# Substitutions in a nanobody against a CopG family regulator

The target is a CopG family transcriptional regulator from Microbacterium.

Target sequence: MAAQQARRRGPQPRGDRVGVTMRVPGDHAETYKQRADDLGIPLSSWITLALAEHEGLPVPDYVQKEIRKASAEREAREREQEINMLDLPRSA

Starting nanobody, numbered sequentially along the chain: QVQLQESGGGLVQAGGSLRLSCAASGRTSTLLVMGWFRQAPGKEREFVAAVLLISGNTYYADSVKGRFTISRDNAKNTVFLQMNSLKPEDTAVYYCAGEVTYYNDVEEAPYGYWGKGTQVTVSS

A model of the two together, with the target as the first chain:
Amino acid sequence: MAAQQARRRGPQPRGDRVGVTMRVPGDHAETYKQRADDLGIPLSSWITLALAEHEGLPVPDYVQKEIRKASAEREAREREQEINMLDLPRSA
Amino acid sequence: QVQLQESGGGLVQAGGSLRLSCAASGRTSTLLVMGWFRQAPGKEREFVAAVLLISGNTYYADSVKGRFTISRDNAKNTVFLQMNSLKPEDTAVYYCAGEVTYYNDVEEAPYGYWGKGTQVTVSS
Repeated sequence: MAAQQARRRGPQPRGDRVGVTMRVPGDHAETYKQRADDLGIPLSSWITLALAEHEGLPVPDYVQKEIRKASAEREAREREQEINMLDLPRSA
Repeated sequence: QVQLQESGGGLVQAGGSLRLSCAASGRTSTLLVMGWFRQAPGKEREFVAAVLLISGNTYYADSVKGRFTISRDNAKNTVFLQMNSLKPEDTAVYYCAGEVTYYNDVEEAPYGYWGKGTQVTVSS
């Protein structure tokens, strides 16, 4: 308990945020989750991005960072896979 | 990785119209913005138009507002630039660009993916 409060005494890493509860059709939720997964970010971050863009609001810095991190991780995995393919023996 | 391929360039008389297309392929679901830049001989590449791919919001350079329209066909991952009322000063190589990271100012986004360009020549 005290450790969590101490971690929140300065500015929070994601800024001030409020919780929002929502219910959506299940098949819509599957689509939203797929969009978030495609970018490699949490569902709540994808929703934040989509609504901020739609409303002309600034996209929060933490969401921008999540997107950049996910993109860098995808590039790193692709580079690693390409290197491993180059090390495979060639068929005679 | 994302590959971009432009088409639709050509020669047109002043006052005429052209429609450019840009087809995106590869990991296109990671694209957040697509846009058009142009470069005339002896000049620096300049921003023309962009569309945010989640919201559909569009942005234009002042020099093309009211004449050019950017749009997207989500089903084909294709972005279009409808260029009307063309002027000789619109003569340039037009480049499609895309980006997978977010930037609030689309003109200053770091556009990491580029097509090879398509020539547009507007004769007087």

All structures and effects on binding here are computed by a model, not measured.

## Mutant 1

Problem: How does the starting nanobody, our working design, respond to L52N + N104D?

Solution: It becomes far less likely to bind, by the model. Binder L52 in CDR2 originally lies against target E53, while N104 in CDR3 grazes target P58, V59 and Q64. No reliable complex emerges, so neither substitution can be singled out.

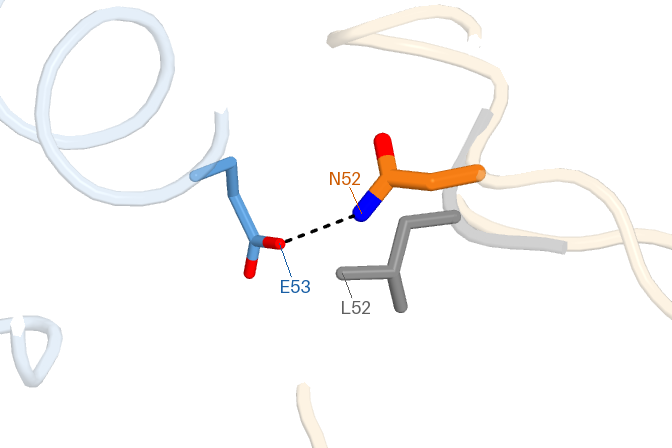
L52N near target E53, with the old side chain gray, the new one orange and target residues blue. Each close-up shows one of several predicted models, with close polar atoms joined by dashes; the discussion ignores those that don't recur across predictions.

## Mutant 2

Problem: What follows from L52H + N57Q, both in CDR2?

Solution: A large predicted loss. Binder N57 normally hydrogen-bonds to the backbone of target E53. The longer glutamine may misplace that bond, but histidine also changes an E53 contact, and the mutant has no dependable pose to inspect.

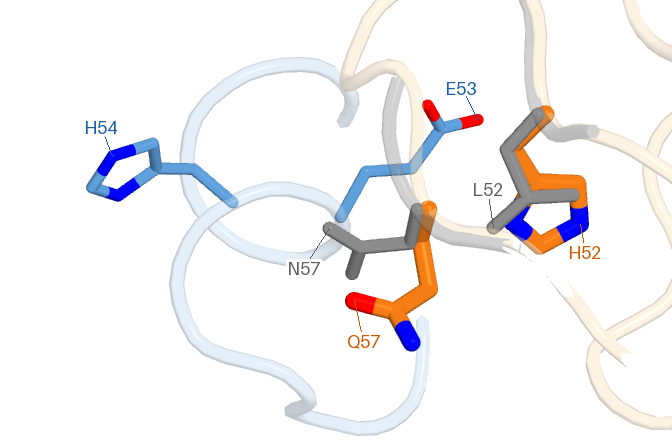
L52H + N57Q with target E53 and H54.

## Mutant 3

Problem: Does S29A in CDR1 matter?

Solution: It is predicted to be tolerated, without benefit, and is not kept. Alanine rests against target D38 as serine does, suggesting that the hydroxyl is dispensable.

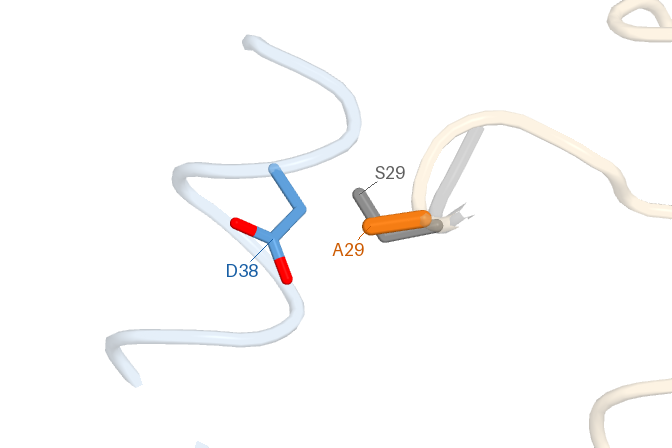
S29A beside target D38.

## Mutant 4

Problem: How does CDR3 take Y102P + N104F?

Solution: The pair is expected to reduce affinity. Binder Y102 spans target L49, E53, V59 and Q64; proline keeps the last two and adds I67. Binder F104 merely brushes target P58, and binder S55 loses its backbone hydrogen bond to target E53. Proline's constrained backbone or phenylalanine's bulk could be responsible.

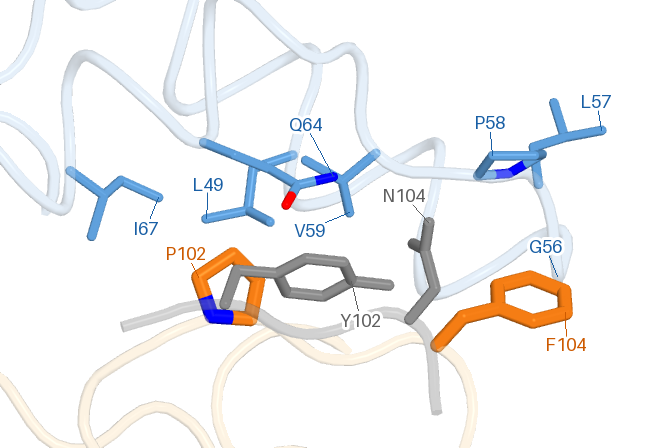
Y102P + N104F with target L49, P58, V59, Q64 and I67.

## Mutant 5

Problem: What does N104S do alone?

Solution: Predicted affinity is essentially unchanged. Serine gives up asparagine's faint contacts, which seem to contribute little. Binder S55 loses its backbone bond to target E53 but meets target H54, and binder R27 settles against target E78.

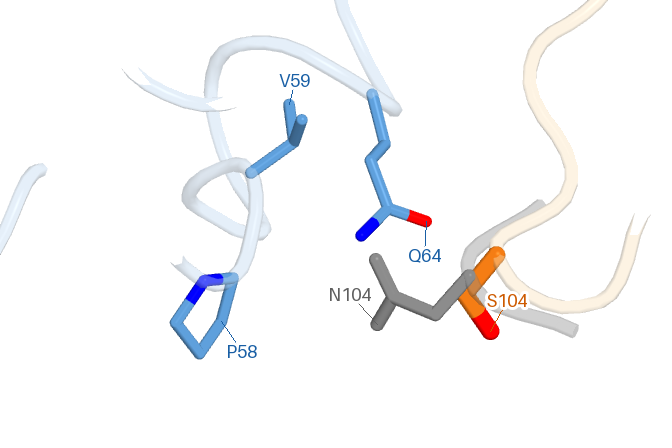
N104S near target P58, V59 and Q64.

## Mutant 6

Problem: What is the effect of two lysines, S29K + Y113K?

Solution: The model finds neither gain nor loss. Binder K29 still touches target D38, and CDR3 position 113 still only skims target E75. Both lysines neighbor acidic residues, yet neither forms a salt bridge.

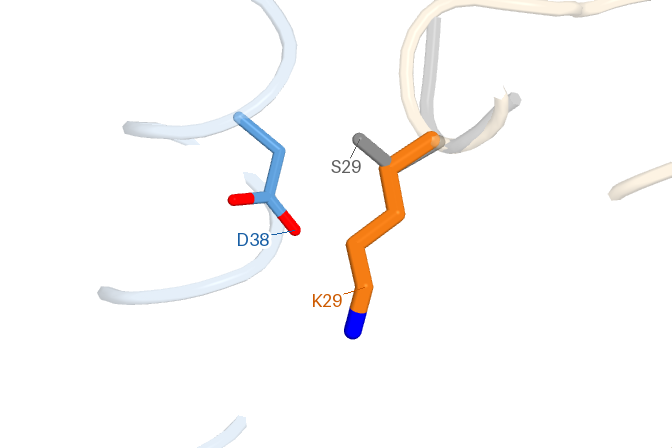
S29K beside target D38.

## Mutant 7

Problem: What happens with S29A + L52N?

Solution: The combination is expected to hurt. Binder A29 keeps its contact with target D38. Binder N52 and Y102 gain hydrogen bonds to target E53, and binder I54 now touches it, but the backbone bonds linking it to binder S55 and N57 disappear. Since S29A alone is neutral, L52N is the likely cause, perhaps by rearranging this network.

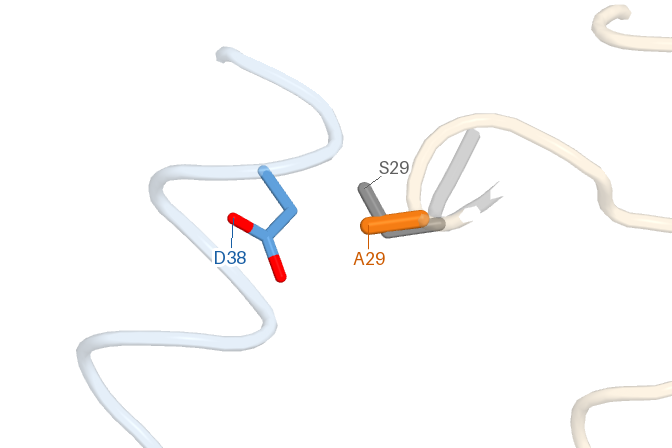
S29A next to target D38.

## Mutant 8

Problem: How does L32V + S55I fare?

Solution: It is predicted to be severely damaging, leaving no credible pose. In CDR1, binder L32 covers target L39 and I67, which the shorter valine may not reach. In CDR2, isoleucine lacks the hydroxyl that binder S55 offers target E53. Either could matter.

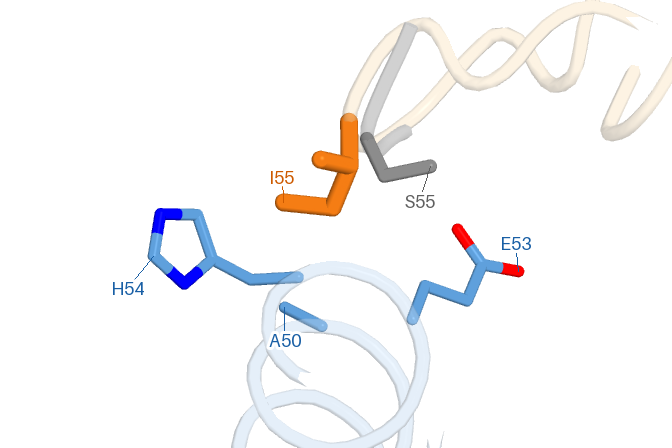
S55I with target A50, E53 and H54.

## Mutant 9

Problem: What should we expect from S55F + T101A?

Solution: A predicted loss. Binder F55 spreads over target A50, E53 and H54, keeping the backbone bond to E53 but losing serine's side-chain bond. In CDR3, A101 touches target R68 as threonine does. Binder Q1 gains a hydrogen bond to target E78, and I54 reaches target E53. The added contacts apparently cannot offset the loss of one or both hydroxyls.

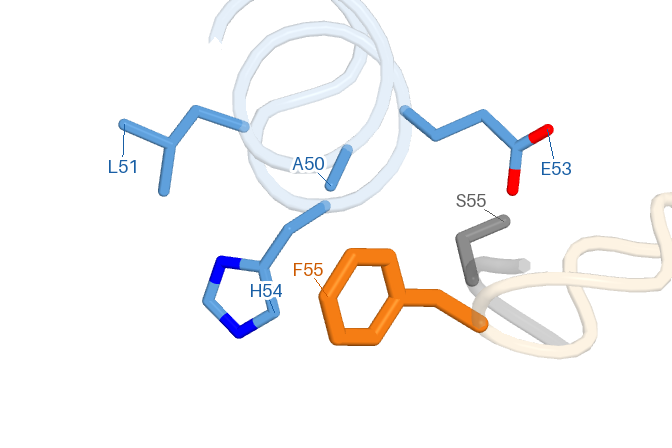
S55F with target A50, L51, E53 and H54.

## Mutant 10

Problem: What does Y102D do by itself?

Solution: It is expected to reduce affinity sharply, and the model cannot place the nanobody reliably. Aspartate would put a negative charge where tyrosine meets the target's hydrophobic L49 and V59 and acidic E53. Burial of that charge and repulsion are plausible explanations.

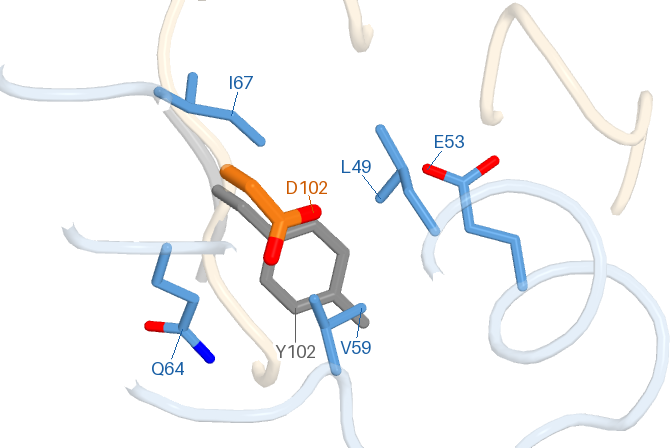
Y102D with target L49, E53, V59, Q64 and I67.

## Mutant 11

Problem: How does CDR2 respond to S55H + N57Y?

Solution: The mutant is much less likely to bind, by the model. Rings replace two small residues that hydrogen-bond to target E53. They may disrupt those bonds, though no trustworthy structure is available to check.

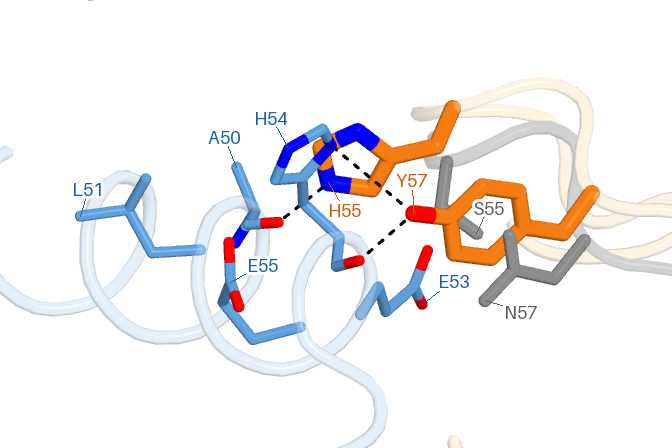
S55H + N57Y with target A50, E53, H54 and E55.

## Mutant 12

Problem: What comes of T30S + N104G?

Solution: A large predicted loss, with no settled pose. In CDR1, binder T30 lies against target R74, and serine removes its methyl group. Glycine may loosen CDR3. The modest original contacts do not explain so steep a drop.

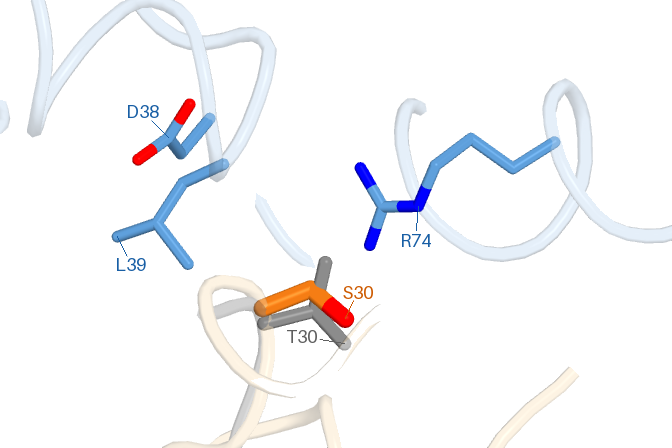
T30S with target D38, L39 and R74.

## Mutant 13

Problem: What is the outcome of I54L + Y102T?

Solution: It is predicted to be tolerated, with no net gain. In CDR2, binder L54 retains isoleucine's contacts with target L49 and A50 and adds W46. Binder T102 trades tyrosine's packing for a backbone bond to target R68, while binder T101, Y103 and N104 pick up target I67, R68 and P58, respectively. These gains may compensate for the missing ring. Binder S55 loses its backbone bond.

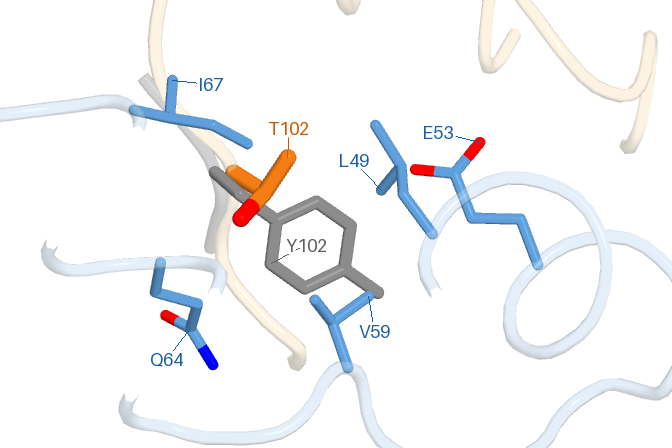
Y102T with target L49, E53, V59, Q64 and I67.

## Mutant 14

Problem: What results from S55K + N57H?

Solution: The pair is expected to hurt badly, and yields no convincing complex. Lysine could in principle pair with target E53, but both substitutions enlarge residues already hydrogen-bonded to it. Fit may matter more than charge here.

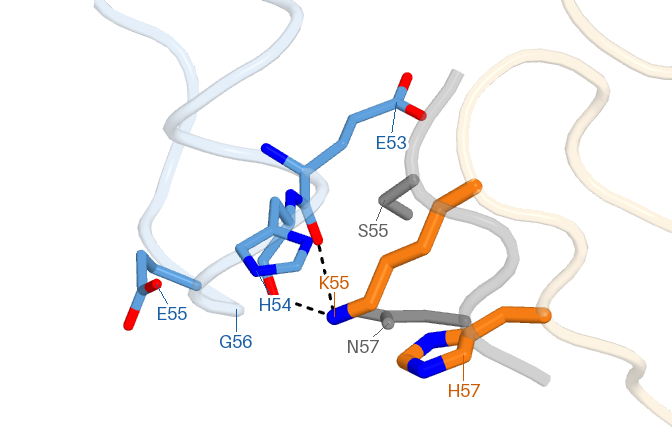
S55K + N57H with target E53, H54, E55 and G56.

## Mutant 15

Problem: Does N104K change anything?

Solution: Predicted affinity stays about level. Lysine finds no lasting partner in place of asparagine's light contacts. Binder S29 gains a hydrogen bond to target D38, while Y102 leaves target L49 and E53 and binder S55 loses its backbone bond. The starting nanobody remains the working design.

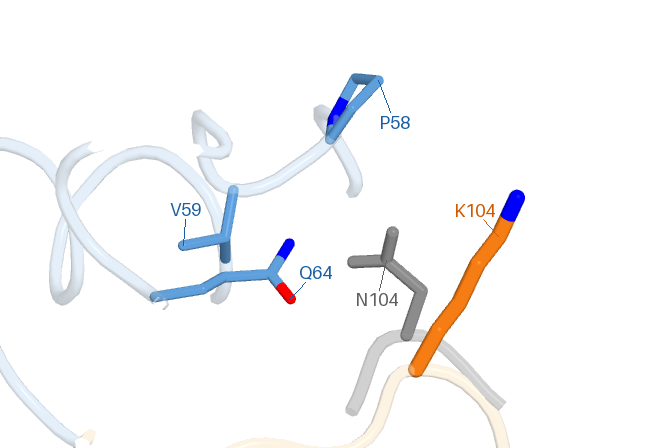
N104K near target P58, V59 and Q64.

## Mutant 16

Problem: How does CDR1 take R27G + T30V?

Solution: The pair is predicted to be damaging. Binder R27 forms a salt bridge with target E78 and lies against target R74 despite their like charges; glycine only grazes E78. Binder V30 shifts from target R74 to D38 and L39, and binder S29 leaves D38. Binder Y113 gains a hydrogen bond to target E75. The lost salt bridge is a plausible cause, but is not tested separately.

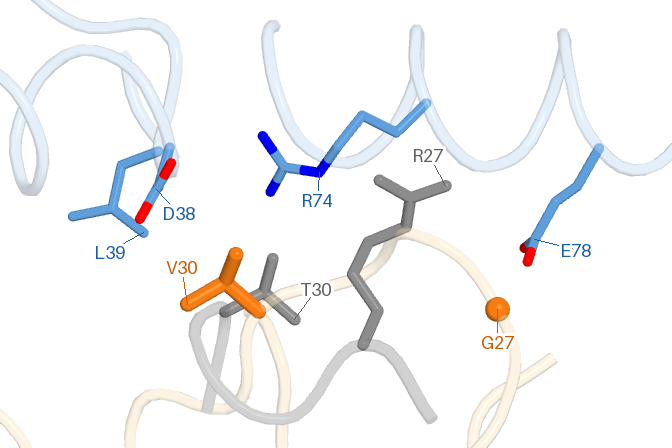
R27G + T30V with target D38, L39, R74 and E78.

## Mutant 17

Problem: What does L52R do alone?

Solution: It is expected to enhance affinity, and this mutant becomes the working design. Arginine keeps leucine's packing against target E53 and adds a salt bridge, although binder S55 loses its backbone bond. A long, positive side chain probably supplies both contact and charge pairing, which asparagine cannot.

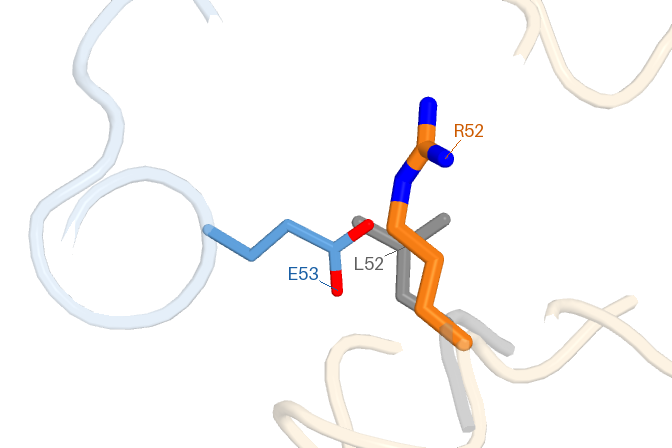
L52R beside target E53.

## Mutant 18

Problem: With R52 in place, what follows from Y102H + A109V?

Solution: A predicted gain, and both substitutions are kept. Binder H102 retains packing on target L49, V59 and Q64. It exchanges tyrosine's packing on target E53 for a hydrogen bond, and a backbone bond to target R68 for side-chain and backbone bonds to Q64. Binder N104 now rests on target P58 and bonds to the backbone of V59. CDR3 position 109 has no steady target contact before or after. Histidine's polar ring is thus the likelier contributor, though an indirect effect of valine remains possible.

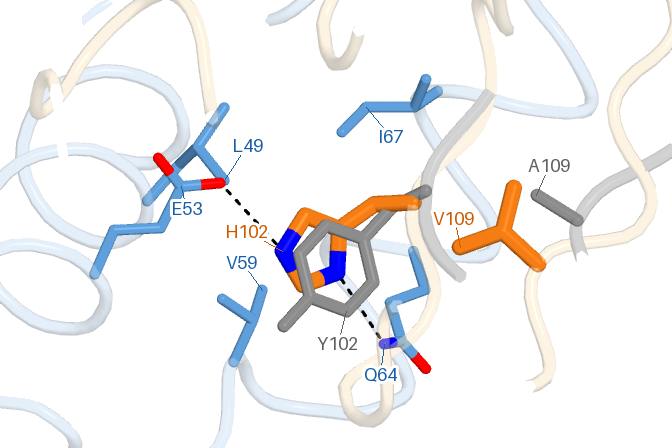
Y102H + A109V with target L49, E53, V59, Q64 and I67.

## What this target wants from a binder

The best design, L52R + Y102H + A109V, is far more likely to bind than the start, by the model, although its predicted interface is only moderately confident.

Final sequence: QVQLQESGGGLVQAGGSLRLSCAASGRTSTLLVMGWFRQAPGKEREFVAAVRLISGNTYYADSVKGRFTISRDNAKNTVFLQMNSLKPEDTAVYYCAGEVTHYNDVEEVPYGYWGKGTQVTVSS

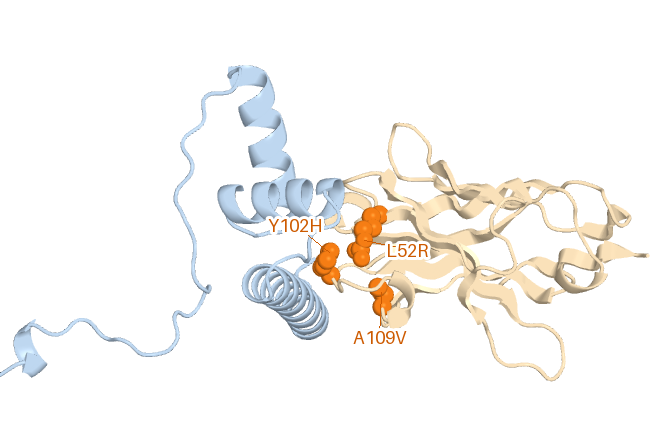
The whole final complex, with the target pale blue, the binder pale orange and the substituted side chains as orange spheres.

The predictions favor surrounding the target's helical E53 with complementary partners: arginine at binder position 52, small polar S55 and N57, and histidine at 102, which also bonds to target Q64. They support keeping hydrophobic binder L32 against target L39 and I67, and isoleucine or leucine at 54 against target W46, L49 and A50. Binder R27 and T30, facing target E78 and R74, also seem worth retaining, though these positions, like 32, 54, 55 and 57, are changed only in pairs.

Binder position 29 accepts alanine or lysine, and 104 accepts serine or lysine in the starting design, all without predicted benefit. The predictions argue against aspartate at 102, asparagine at 52 and, less directly, larger side chains at 55 and 57.